An arginine just ahead of a pair of prolines marks this site on the large ribosomal subunit protein uL30 from candidate division MSBL1. It belongs to a basic stretch near the end of the chain, which forms the site together with neighbouring strands, loops and a helix.

Target sequence: MTKLAVVRIRGSVDVEKEVEDTLRMLRLTRPNHSTLVDDSSPQGGMLQKAKEMVTWGPIKPEVLESLLKKRGELVSGGSVTDEVVRKSSSYETVGELSKAICEEKAELDDVNGLRKVFRLRPPKKGYSPTQRSYSHGGASGDRGEKINDLLTRMI

Starting design, a 68-residue minibinder: QSEEEAAEKVPMSDEDEQEIKRQADEYVDELWELQEEEGLEELSLDEDDAIYEQMKRRYRAELYRRRA

The two are predicted to dock like this:
């Protein structure tokens, strides 16, 4: 209920070094990459620092399941399947793991070899204007549960 | 290819590196749009990354050539 998905929406042009360093710490090195963060004080500070370059919100378990199945990558090059989850955790399916992650009972680290960054396609129908915040009709910053609509267009 | 190799050895400013990345991302985004418009097979993310890296090398070489 407090697991946030973060999507990078802008490239590096005119980005201050401090912001670029923050994006690197979040593992967000290209537009359309995504990661999960906890709703914690240190990570909240990083989101605020990079707020013009990213958008975020609470991810739903069913969306995280789709993200893992379609875009999850193992270091070995394989995809994330129910079998992978069963072999590397106490969960039977990607769906069970996803629910547990959203309830903060599990983490992505529970799957051995899972990359912490998700490469996504550009959103179908594009982003809203990326130079403007979500609250003002643009794309950046906290978008609340609407992050799930965006993610669905990128998976 | 030899021009691309020579360009890789020349230091670029942070601004130049940012612009090279921007142009490469824009090129790949346009390929995704073309795929959708023409009903072509969707790019894989591995293809996306490979094209992105290739275009960065090409744009870097172009910048090197303009300044040589």
């Amino acid at each position: 209920m407090t697991k946030l998905a973060v999507v990078r929406i802008r490239g590096s042009v005119d980005v201050e070094k401090e912001v670029e360093d923050t994006l690197r710490m979040l593992r967000l090195t290209r537009p359309n990459h995504s990661t999960l963060v906890d709703d914690s004080s240190p990570q909240g500070g990083m989101l605020q620092k990079a707020k013009e370059m990213v958008t975020w919100g609470p991810i739903k378990p069913e969306v995280l399941e789709s993200l893992l199945k379609k875009r999850g990558e193992l270091v070995s090059g394989g995809s994330v399947t129910d079998e992978v989850v069963r072999k590397s955790s106490s969960y039977e399916t990607v769906g069970e793991l996803s629910k547990a992650i959203c309830e903060e009972k599990a983490e992505l680290d529970d799957v051995n070899g899972l990359r912490k960054v998700f490469r996504l396609r550009p959103p179908k129908k594009g982003y809203s204007p990326t130079q403007r915040s979500y609250s003002h009709g643009g794309a950046s910053g906290d978008r609340g549960e609407k992050i799930n609509d965006l993610l669905t267009r990128m998976i | 290819q030899s021009e691309e190799e020579a360009a890789e050895k020349v230091p670029m400013s942070d601004e130049d590196e940012q612009e090279i990345k921007r142009q490469a991302d824009e090129y790949v985004d346009e390929l995704w749009e073309l795929q959708e418009e023409e009903g072509l097979e969707e790019l894989s993310l591995d293809e996306d990354d490979a094209i992105y890296e290739q275009m960065k090398r090409r744009y870097r070489a172009e910048l090197y050539r303009r300044r040589a």

All structures here are predicted, and every change in binding is a computational judgement of those structures rather than a measurement.

The binder's second helix runs from the target's S12 and V13, past R30 and P31, to R121 and P122. A binder loop also reaches R121, and the third helix meets R119 and R30. Each step mutates the current lead, initially the starting design.

## Step 1: position 36

Changing E to L at position 36 is expected to reduce affinity sharply. The glutamate, in the second helix, forms a salt bridge with the target's R121. Leucine cannot pair with that charge, which may be why the variant has no reliable bound arrangement. The mutation is dropped.

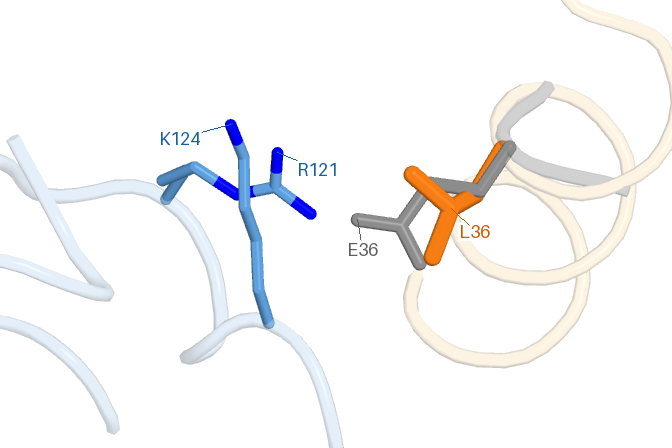
E to L at position 36 beside the target's R121 and K124, with the old side chain gray, the new one orange and target residues blue. In every panel, a dashed line is a polar contact in that particular model; the text follows the consensus of the predictions, so the two can differ.

## Step 2: position 52

With Y to I at position 52, affinity is expected to fall. Both residues lie against the target's R30 from the third helix, but an aromatic face probably suits the flat guanidinium group better. Other binder residues gain contacts around R30, while D25 leaves the target's P31 and W32 leaves P122. Tyrosine stays.

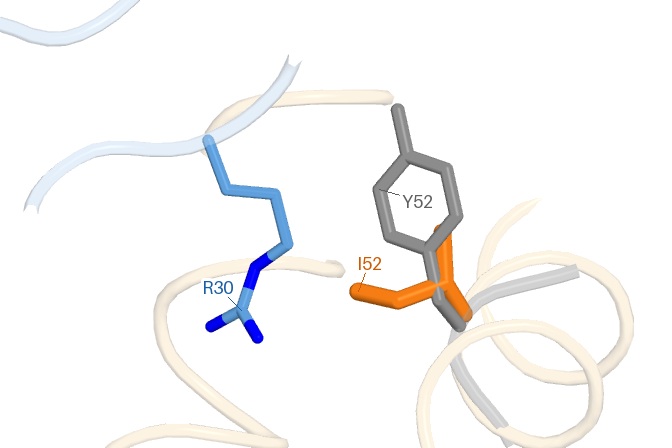
Y to I at position 52, with the target's R30.

## Step 3: positions 36 and 46

E to R at position 36, together with D to K at position 46, is expected to reduce affinity. The new arginine reaches the target's K124 and hydrogen bonds to the P122 backbone, but sets a positive charge beside R121 where a salt bridge had been. K46, replacing an aspartate without a stable contact, only grazes the target's E73. Repulsion is plausible, though the two effects cannot be separated. Neither is kept.

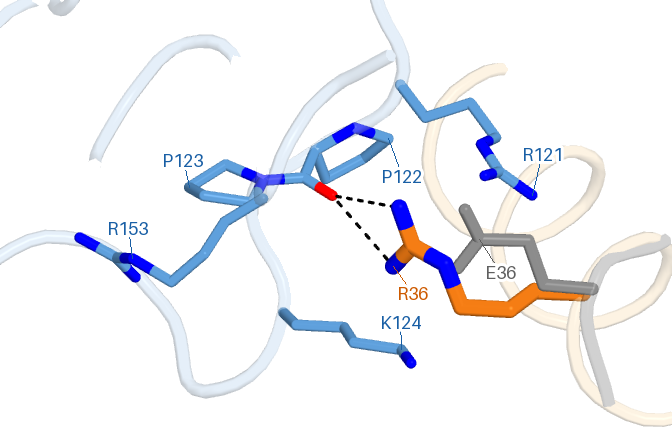
E to R at position 36, near the target's R121, P122 and K124.

## Step 4: positions 29 and 33

The pairing of D to N at position 29 and E to R at position 33 is expected to enhance affinity. The contacts offer little explanation: D29 rests on the target's P122, N29 merely brushes P122 and the target's N32, and neither residue at position 33 holds a contact.

Both mutations enter the current lead. In its model, E36 also reaches the target's K124 and K125, while L45 and D46 make polar contacts with R119.

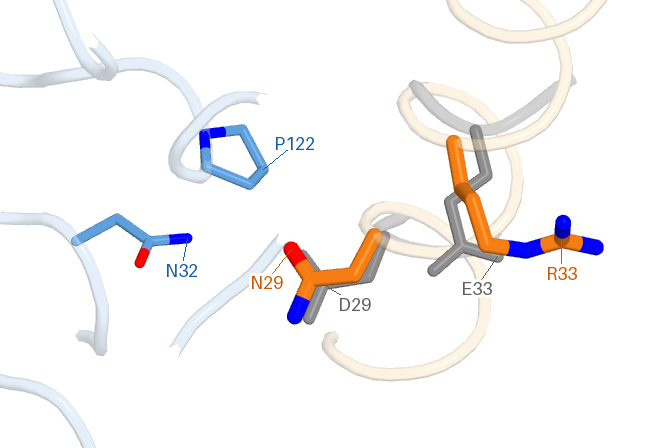
D to N at position 29 and E to R at position 33, with the target's N32 and P122.

## Step 5: positions 19 and 36

A large loss of affinity is predicted for E to T at position 19 combined with E to N at position 36. Position 19 gives up only a glancing contact with the target's V13. N36 hydrogen bonds to R121, but lacks the salt bridge and no longer reaches K124 or K125. The binder shifts, and L45, D46 and D49 lose contacts with the target's R119. The missing charge at 36 is the likelier cause, and the pair is discarded.

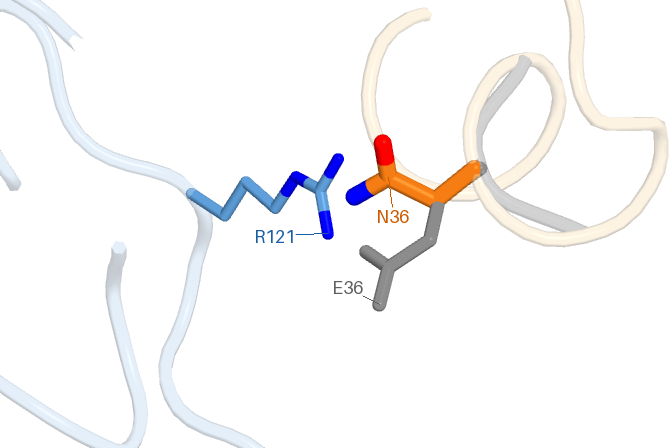
E to N at position 36, with the target's R121.

## Step 6: position 45

L to F at position 45 is expected to weaken binding. Leucine, in the third helix, lies against the target's R119 and hydrogen bonds to it through the backbone. Phenylalanine also covers R115 and V117, and its backbone bonds to E73 instead. The binder's D46 switches from R119 to R115, and E36 loses K124. The ring may fit less comfortably despite its wider reach, and leucine is retained.

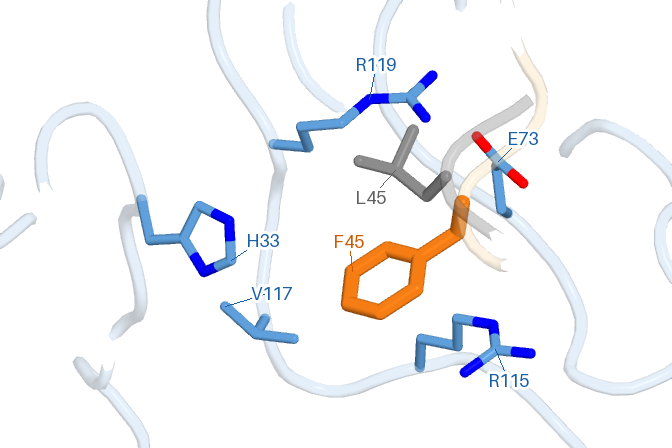
L to F at position 45, among the target's E73, R115, V117 and R119.

## Step 7: positions 36 and 52

When E to K at position 36 accompanies Y to A at position 52, predicted affinity drops steeply. No dependable complex emerges. Lysine would bring positive charge to the target's R121 and K124, and alanine would remove the ring from R30. Either could contribute, and neither goes forward.

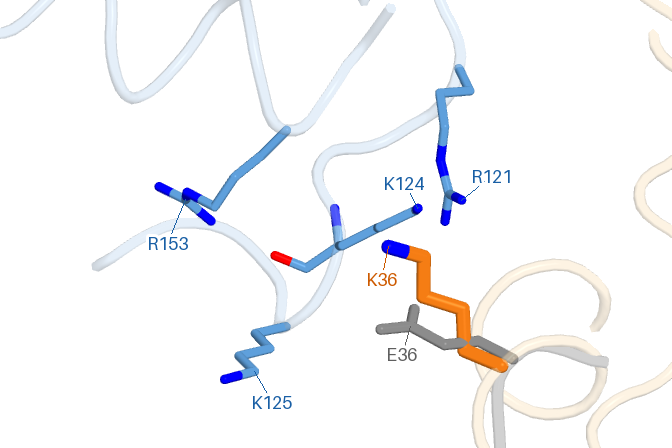
E to K at position 36, overlaid on the earlier complex near the target's R121, K124 and K125.

## Step 8: position 32

Mutating W to F at position 32 is expected to reduce affinity. Tryptophan, in the second helix, spans the target's R121 and P122. Phenylalanine contacts R71, R119, L120 and R121 but leaves P122, and the binder's L45 loses its hold on R119. The larger indole may be better able to cover the proline without disturbing its neighbours, and it stays.

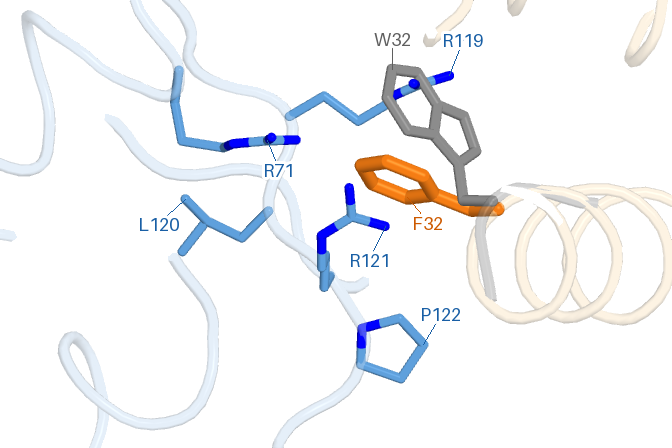
W to F at position 32, with the target's R71 and R119 through P122.

## Step 9: position 25

Lower affinity is expected from D to S at position 25. The aspartate, in the second helix, forms a salt bridge with the target's R30 and sits against P31. Serine, short and neutral, keeps only a faint contact with P31. The lost charge pair is the natural explanation, and the lead is unchanged.

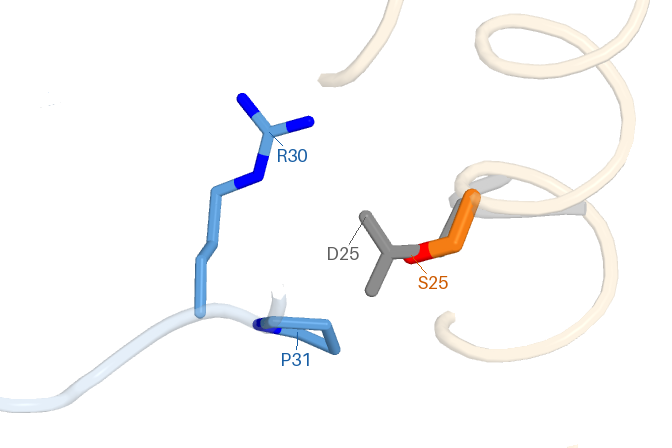
D to S at position 25, beside the target's R30 and P31.

## Step 10: positions 45 and 52

Together, L to W at position 45 and Y to D at position 52 are expected to reduce affinity greatly. The variant cannot be placed on the target with any certainty. Tryptophan may crowd the target's R119, while aspartate, though complementary in charge to R30, lacks tyrosine's broad face. Both are set aside.

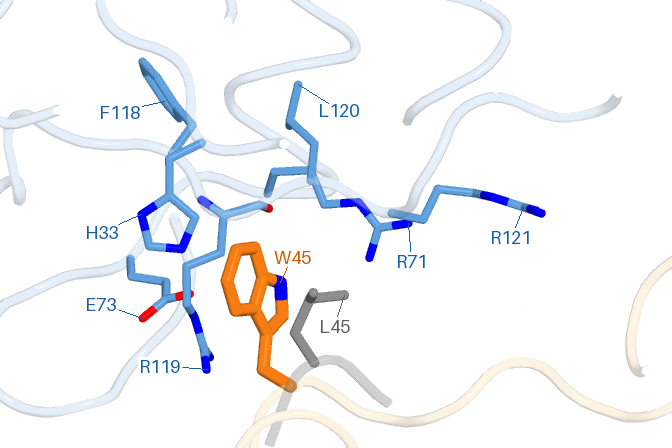
L to W at position 45, overlaid on the earlier complex near the target's R71, E73 and R119.

## Step 11: position 42

E to D at position 42 is expected to enhance affinity. In the binder's loop, glutamate pairs with the target's R121, whereas aspartate bridges both R71 and R121. The shorter side chain seems to place its charge where the arginines can share it. The binder's N29 and W32 gain contacts with R119, and R33 with P122, although L45 and D46 lose their polar links to R119 and E36 leaves K124. This variant becomes the current lead.

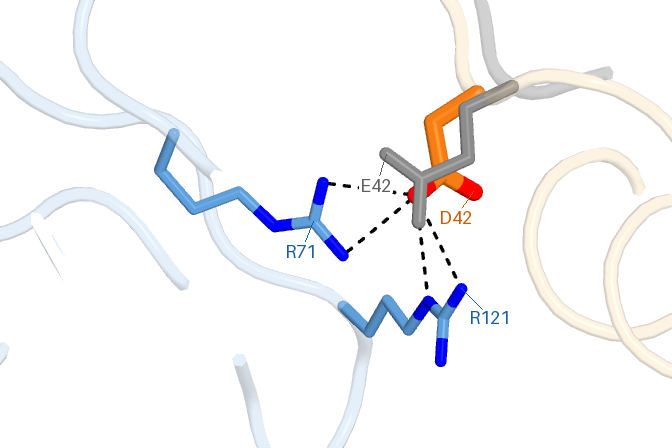
E to D at position 42, with the target's R71 and R121.

## Step 12: positions 35 and 47

Predicted affinity rises with Q to R at position 35 and E to Q at position 47. Neither position holds a lasting contact with the target before or after, so direct interactions do not explain the gain.

Both are carried forward. In the new lead's model, L45 lies against the target's E73, R115, V117 and R119, and D46 pairs with R115.

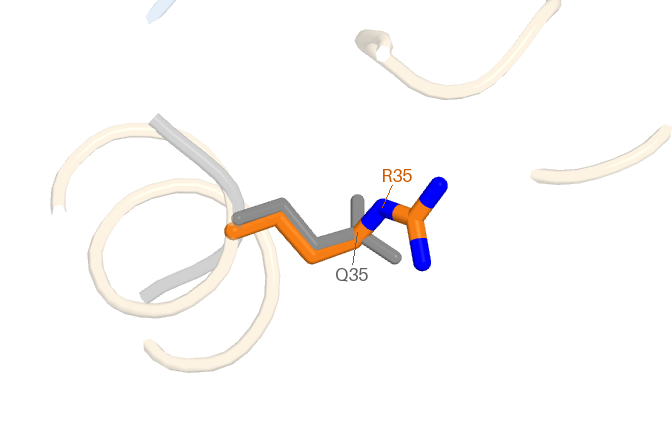
Q to R at position 35, with no target residue near enough to draw.

## Step 13: positions 29 and 42

N to Y at position 29 with D to W at position 42 is expected to cut affinity severely. No credible bound structure results. The mutations remove N29's hydrogen bonds to the target's N32 and R119, and D42's salt bridges to R71 and R121. Lost polar contacts and added bulk may both matter, and the pair is rejected.

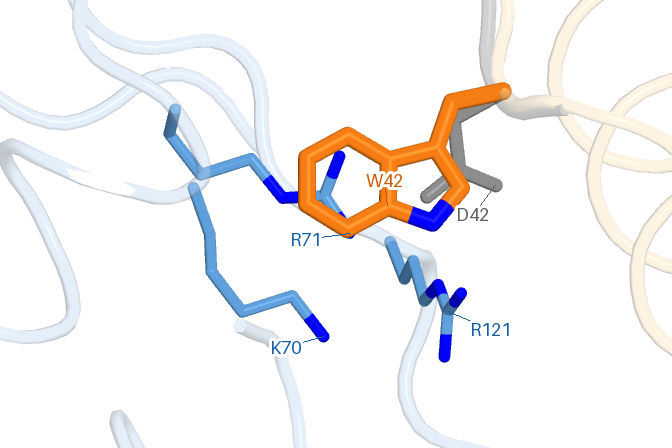
D to W at position 42, overlaid on the earlier complex near the target's K70, R71 and R121.

## Step 14: positions 28 and 42

For V to F at position 28 plus D to E at position 42, a marked fall in affinity is expected. The binder's placement becomes uncertain. V28 only skims the target's R30 and R119, and may lack room for a ring. Restoring glutamate probably forfeits the bridge to R71, but earlier leads dock with it, so the phenylalanine is suspect too. Neither is adopted.

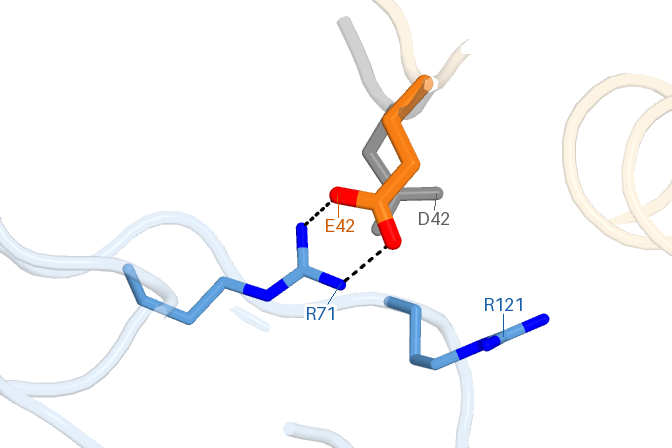
D to E at position 42, beside the target's R71 and R121.

## Step 15: position 46

D to E at position 46 is expected to reduce affinity substantially. Aspartate forms a salt bridge with the target's R115, while glutamate finds no stable partner. The binder's L45 also loses V117, and R33 loses P122. With charge unchanged, side-chain geometry is the probable cause. Aspartate remains.

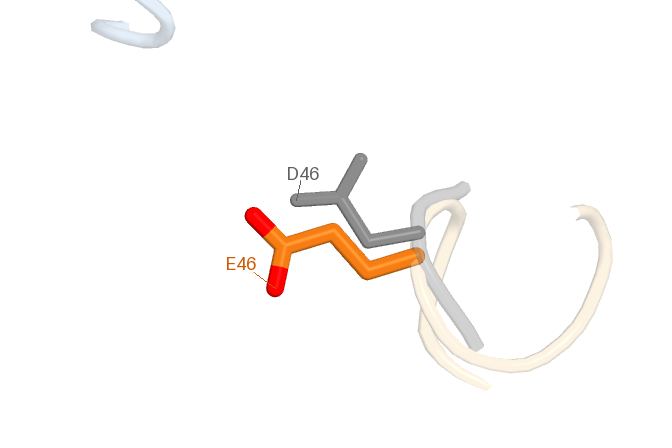
D to E at position 46, with no target residue close enough to show.

## Step 16: positions 45 and 48

Combining L to N at position 45 and D to E at position 48 is expected to lower affinity heavily. N45 hydrogen bonds to the target's E73 and touches R119, but abandons R115 and V117. E48 keeps the salt bridges to R30 and R119, though it no longer nestles against R119. Further off, the binder's Q18 and N29 lose hydrogen bonds. Reduced nonpolar contact may contribute, and neither mutation is kept.

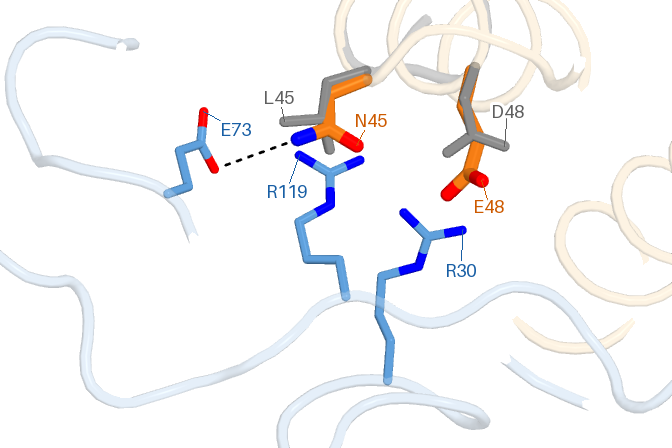
L to N at position 45 and D to E at position 48, with the target's R30, E73 and R119.

## The final design

The best design is the lead from step 12, which has a confidently modelled interface and is expected to bind far more strongly than the start. It carries D to N at position 29, E to R at 33, Q to R at 35, E to D at 42 and E to Q at 47.

Final sequence: QSEEEAAEKVPMSDEDEQEIKRQADEYVNELWRLREEEGLEDLSLDQDDAIYEQMKRRYRAELYRRRA

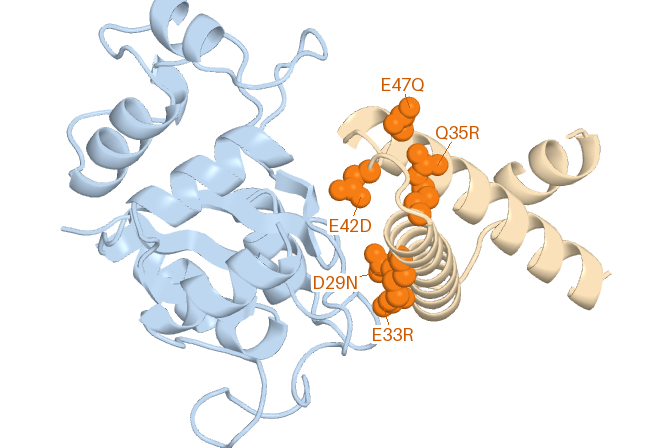
The final complex, with the target pale blue, the binder pale orange and the mutated side chains as orange spheres.

## What the target favors

The predictions favor well-placed acids against this arginine-rich surface: binder D25 at the target's R30, E36 at R121 and K124, D42 between R71 and R121, and D46 at R115. Length matters, with aspartate preferred to glutamate at 42 and 46. Acidity is not needed everywhere, since the favored pairs remove it from 29, 33 and 47.

Among these charges, the models prefer tryptophan at 32 over the target's R121 and P122, tyrosine at 52 against R30, and leucine at 45 beside V117 and R119. The binder's Q18, N29 and D48 add polar contacts, though none is tested alone. The predictions argue against neutral or positive residues at 36, losing the acid at 25, shrinking the rings at 32 or 52, and placing an aromatic side chain at 45.